A methionine on a beta strand sits in the middle of this site, surrounded by other hydrophobic side chains. The target is a TlpA family protein disulfide reductase from Candidatus Hadarchaeum sp., possibly just one domain of it, and the binder is a 90-residue minibinder. Structures and outcomes alike are computed, with each effect judged by comparing predicted interfaces rather than by experiment.

Target: MATWCGPCVAQMGHLKEVYGNYGNKVVIMSIDIDTNETNETIRVFKERYGGEWIFASGPDVGVTYAVSYIPTIYILDQQGRISHKNVGATSYAVLSAEIDRLI

Starting binder: NKIKKLKRKLKRALKSKSPKELLEAYPEFARVIQEIAIEEEDEEENELISLGLQLIAMINSKKVSPASVSSSSSISVDSESNFRYFILVI

In silico complex, binder last:
């Protein structure tokens, strides 16, 4: 994700719903891949649009995960394998269905 | 401490690139991350997160061969009520 990304801002709203309904079953990590954004920029974004989940800088993560479009959302199983991959802003309805298939 | 010990384990697993060591390290990473307080942007925690994301990437880049049946049978990590599913938003 990146703080200038409109779809990423929209995604924060969906993640708030996921956090509210699944917070005891999931851990959410939002990773900023923009090399020009500081921890302060990320902190402001979290405060304004985000929630009480992990936000971190990972500019190498975009390359490592071969992310060509932000946001891209991965849901992992309990062995750390990608169970679901969603390219682009992904609704609560889709995310909740994907989580429900794992729990 | 616990975070520092885990970072060493992650670094070792990432260097070895052993599927067994990578898969064994993931549950410990996941458990510790669930215990991290939301209040601090600690450089030690930031490095832990970076190592964990590399671990996850490497786990998912490894092709499971048919000859690795014992490692391809799910390493069931018993969810002792403290092991959640990760959602990565990149």
């Amino acid at each position: 994700m990146a703080t200038w990304c409109g779809p990423c801002v929209a995604q924060m709203g969906h993640l708030k719903e996921v956090y509210g309904n699944y917070g005891n079953k999931v851990v959410i990590m939002s990773i900023d891949i923009d090399t020009n954004e500081t921890n302060e920029t990320i902190r402001v974004f979290k405060e304004r649009y985000g929630g009480e989940w992990i936000f971190a800088s990972g500019p190498d993560v975009g390359v490592t995960y071969a992310v060509s479009y932000i946001p891209t959302i991965y849901i992992l199983d309990q062995q750390g394998r990608i169970s679901h991959k969603n390219v682009g802003a992904t609704s609560y309805a889709v995310l909740s269905a994907e989580i429900d298939r794992l729990i | 401490n616990k975070i520092k010990k885990l970072k060493r384990k992650l670094k070792r697993a990432l260097k070895s690139k052993s599927p067994k060591e990578l898969l064994e390290a993931y549950p410990e990473f996941a458990r510790v991350i669930q215990e991290i307080a939301i209040e601090e942007e600690d450089e030690e925690e930031n490095e832990l997160i970076s190592l964990g994301l590399q671990l996850i990437a490497m786990i998912n880049s490894k092709k499971v061969s048919p000859a690795s049946v014992s490692s391809s049978s799910s390493i069931s990590v018993d969810s002792e009520s403290n092991f959640r599913y990760f959602i990565l938003v990149i």

Mutated residues are always the binder's, and the residues they touch are the target's. Each mutant is built on the reference, the best design so far.

The first mutant combines N60->W and I87->D. Helical N60 hydrogen-bonds to the G80 and I82 backbone, while I87, in the binder's terminal strand, contacts V26, I28 and I99. Relative to the reference, the predicted interaction is much weaker. No reliable pose emerges, and burying an aspartate among hydrophobic residues is one plausible cause.

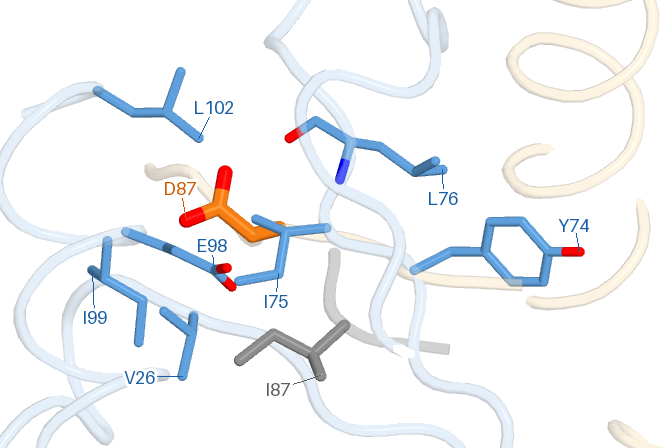
I87->D laid onto the earlier pose near target V26, I75 and I99, with the old side chain gray, the new one orange and target residues blue. The close-ups each come from a single predicted structure, whose polar contacts are dashed; the text follows the consensus of the predictions, so the two can differ.

Next come N46->D and F86->W. Helical N46 has no stable contact, and strand residue F86 lies against V27, M29 and L76. The pair yields a far looser predicted binder. The model cannot place it confidently; tryptophan may be too bulky here.

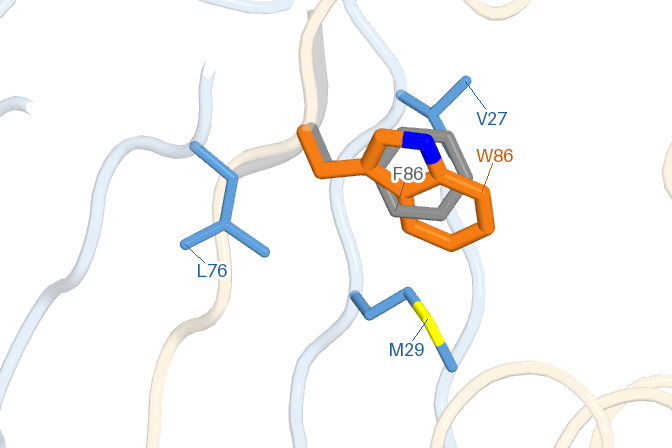
F86->W with target V27, M29 and L76.

N60->Y removes the amide bonded to G80 and I82, and V89->M replaces a strand residue touching L15, S30 and I73. For predicted binding, this mutant is inferior to the reference. M89 reaches additional residues, including C8 and M12, but Y60 only rests on I82. The lost hydrogen bonds may outweigh the extra packing.

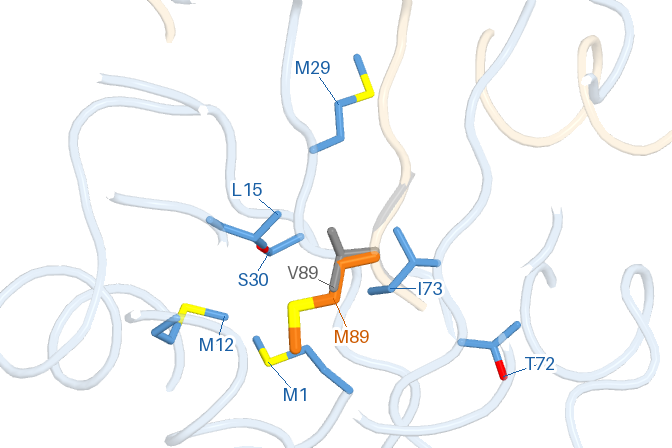
V89->M with target M12, L15, S30 and I73.

I49->T changes a helix residue touching M29 and A56, and R84->I changes a loop residue that runs along N24 to V27 and bonds to the G23 backbone. With both present, modelled binding appears greatly diminished. There is no trustworthy pose, so the cost cannot be divided between them.

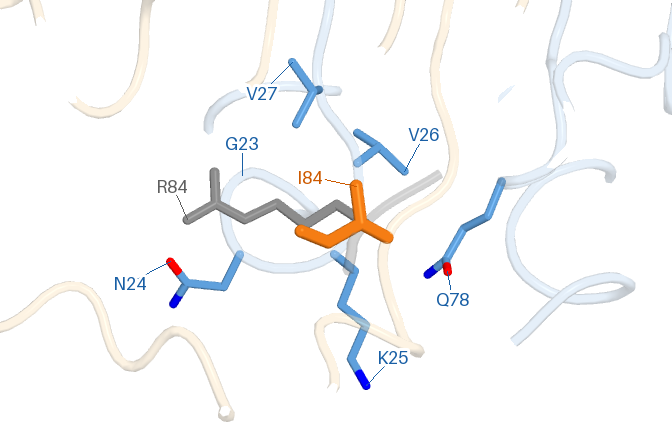
R84->I beside target G23 to V27.

R84->D and I87->R revisit those loop and strand sites, joined by I90->W, where the terminal isoleucine touches I31, V61, Y65, V67 and Y74. The predicted interaction is weaker. The pose shifts: D84 only grazes the target, R87 retains just its backbone pairing with M29, and W90 moves to I33. The strand probably no longer fits its hydrophobic groove.

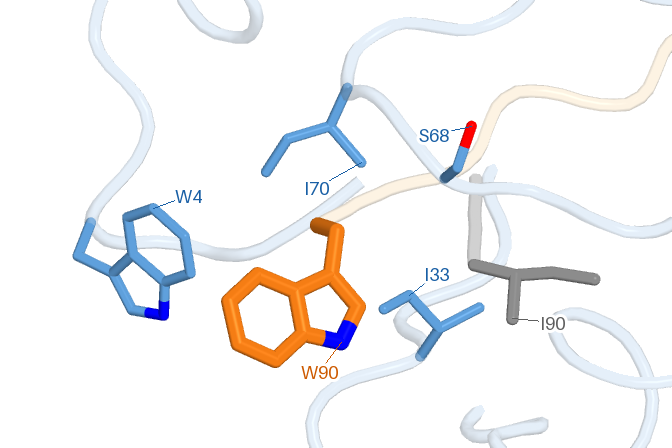
I90->W near target W4, I33 and I70, with the old binder laid onto the new pose.

I49->D and F86->M alter two residues flanking M29, while I59->L changes a helix residue that brushes Q79 to R81. The result is a much looser predicted binder, without a dependable pose. A charge against M29 and A56 is a reasonable suspect.

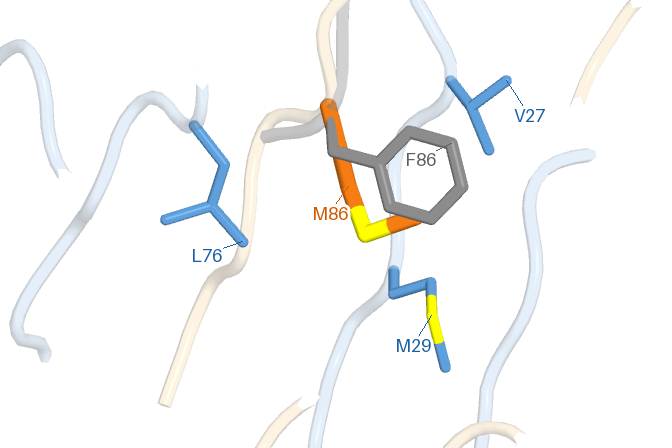
F86->M with target V27, M29 and L76.

A37->G affects a loop residue with no lasting contact, and L88->I a strand residue touching M29, Y65 and L76. In predicted binding, this mutant is superior and becomes the reference. I88 keeps M29 and L76, and binder E41 gains a salt bridge to R43 and contact with F55. Glycine may let the loop settle, and beta-branched isoleucine suits a strand, but neither is tested alone.

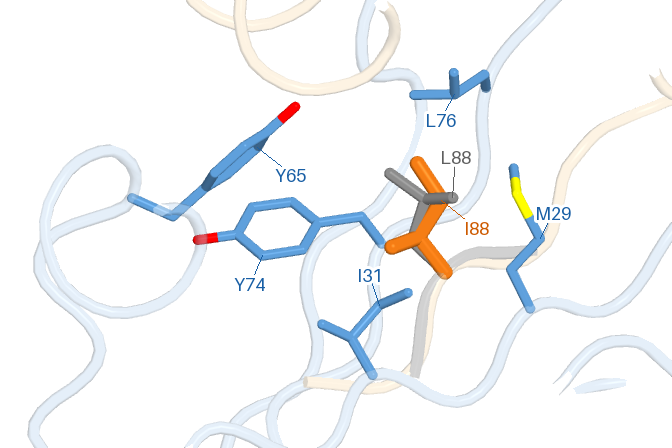
L88->I among target M29, Y65, Y74 and L76.

N46->A, F86->M and I87->E follow. N46 now hydrogen-bonds to N39 and S57, while F86 and I87 hold their hydrophobic sites. Computed binding appears sharply diminished. A46 loses its contacts, M86 loses V27, and E87 leaves V26, I28 and I99 for I73 and L95. Backbone pairing survives, suggesting that it is not enough without suitable side chains.

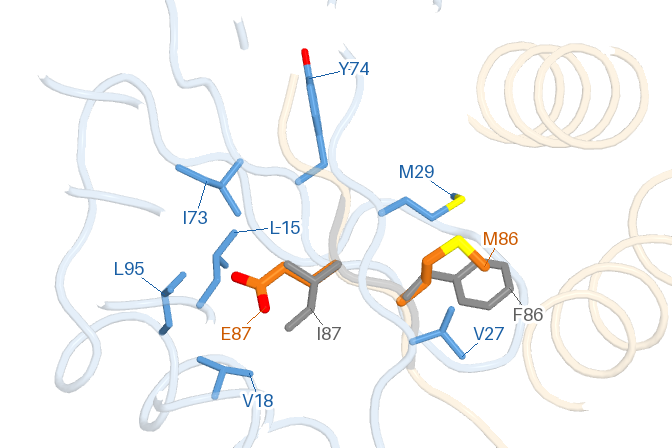
I87->E and F86->M near target V27, M29, I73 and L95.

E43->K replaces a helix residue bonded to N39, and N60->H again changes the partner of G80 and I82. The predicted interaction is weaker than the reference's. Both positions lose their hydrogen bonds, and binder E41 loses its salt bridges. As with tyrosine, a ring at 60 seems a poor substitute for the amide.

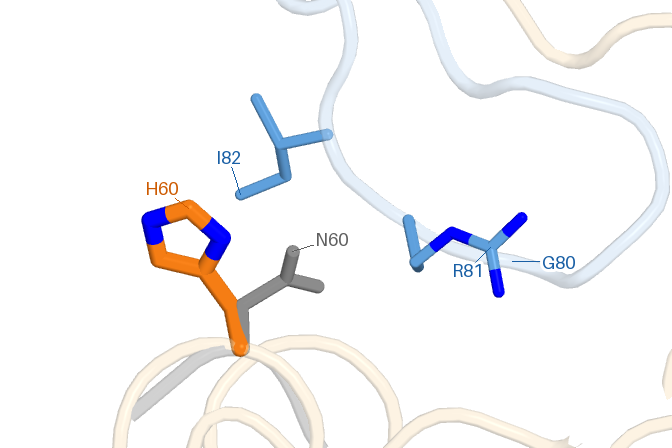
N60->H beside target G80, R81 and I82.

Y26->I changes a helix residue resting on Q79 and G80, alongside R84->Y by the N24 loop and F86->Q over V27, M29 and L76. Together they give a looser predicted binder. Y84 keeps similar contacts, but I26 hardly reaches the target and Q86 loses V27. Reduced aromatic packing at 26 and 86 may be responsible.

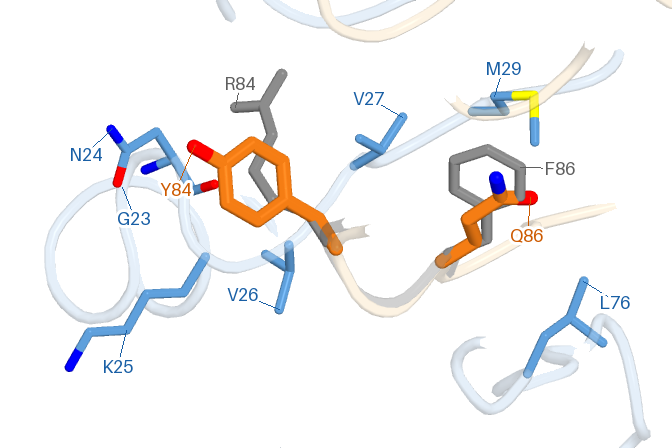
R84->Y and F86->Q with target N24, V27, M29 and L76.

Then come E41->L, P66->V and Y85->P. Loop residue E41 forms salt bridges with R43 and K46, and P66 has no regular contact. Y85, just before the strand, pairs with K25 and V27 and touches L102 and I103. This mutant is predicted to be superior, so all three mutations carry forward. L41 adds I42 and A56 to its contacts, while binder E40 takes over the K46 salt bridge. V66 skims R81, and P85 retains V27, L102 and I103. Better loop packing and a stiffer entry to the strand could both contribute.

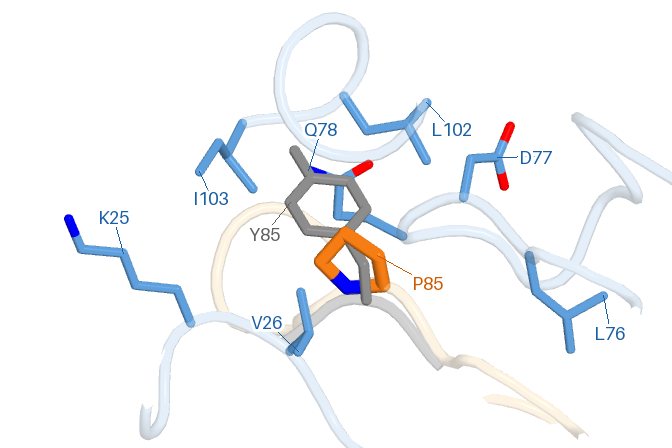
Y85->P near target K25, Q78, L102 and I103.

Q54->R changes a helix residue that bonds to D60 and touches T64, and E80->V one that just brushes Q79. Predicted binding appears unaffected, so the reference stays. R54 keeps T64 without the D60 bond, and V80 makes no stable contact. Both positions are probably peripheral.

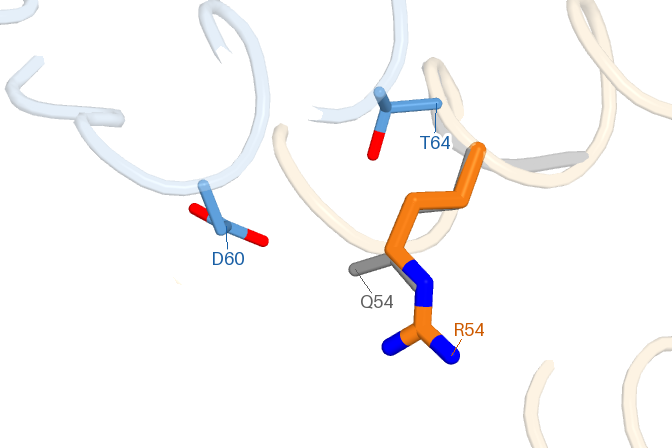
Q54->R with target D60 and T64.

I59->K alters a residue now clear of the target, and V89->Q one touching L15 and I73. The modelled interaction is neither stronger nor weaker, and neither mutation is kept. K59 bonds to the Q79 backbone, and Q89 to S30 and the C8 backbone. Those bonds may just repay the cost of burying an amide.

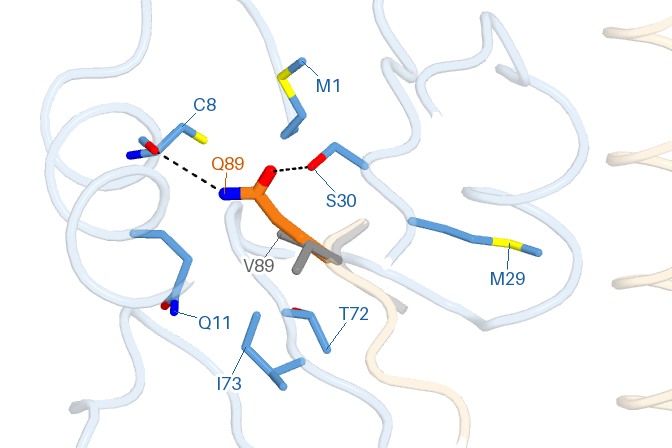
V89->Q with target C8, Q11, S30 and I73.

I49->W, A57->Y and I87->F enlarge the residues against M29, Y65 and I28, respectively. They yield a far looser predicted binder. Each ring gains neighbors, but binder E40 loses its bonds to K46 and F55, and Q34 leaves V27. The added bulk may disturb the overall fit.

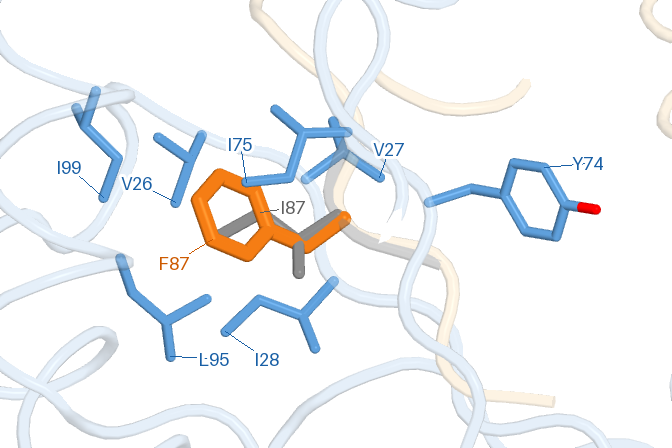
I87->F among target V26, I28, I75, L95 and I99.

I38->G changes a loop residue with no persistent contact, paired with V89->Q at the L15 and I73 pocket. Predicted binding is inferior to the reference. Q89 sits much as before and G38 gains a backbone bond to K46, but binder E40 loses K46 and F55, and L41 loses N39. A disturbed loop seems likely, though I59->K could have masked a cost of glutamine earlier.

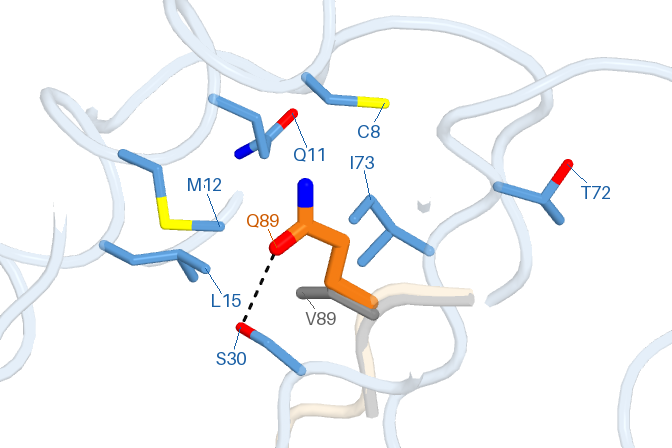
V89->Q with target C8, L15, S30 and I73.

Y26->P removes the ring on Q79 and G80, L53->M changes a helix residue touching I31, V61 and Y65, and I90->V shortens one touching V61, Y65, V67 and Y74. Modelled binding appears greatly diminished. M53 keeps its contacts, but P26 makes none and V90 loses V61 and Y65. Proline may also distort its helix.

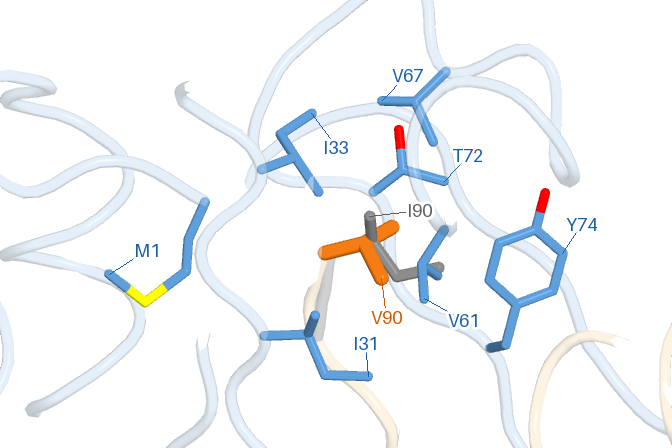
I90->V among target I31, V61, V67 and Y74.

The best design carries A37->G, E41->L, P66->V, Y85->P and L88->I. It has a confidently modelled interface and is predicted to bind far better than the start.

Final binder: NKIKKLKRKLKRALKSKSPKELLEAYPEFARVIQEIGIEELDEEENELISLGLQLIAMINSKKVSVASVSSSSSISVDSESNFRPFIIVI

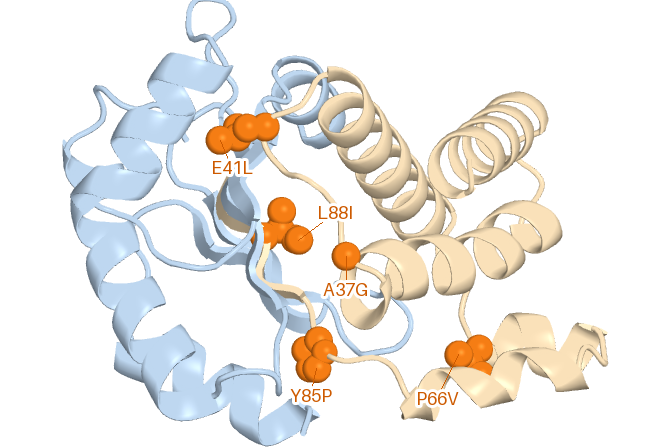
The final complex, with the target pale blue, the binder pale orange and side chains that differ from the start as orange spheres.

The predictions favor a binder strand that pairs with target V27 to I31 on one side and T72 to L76 on the other. It does best with phenylalanine at 86, isoleucine at 87, 88 and 90, and valine at 89, where glutamine is tolerated in one combination. The neighboring helix supplies aliphatic I49 and L53, small A57 against target Y65, and the N60 amide for the G80 and I82 backbone. In the loop, they favor hydrophobic L41 on target I42 and F55, with acidic E40 near K46. They disfavor mutants carrying charges at 49 or 87, rings at 60, larger aromatics in the core, or replacements for Y26, although these changes were only tried alongside others.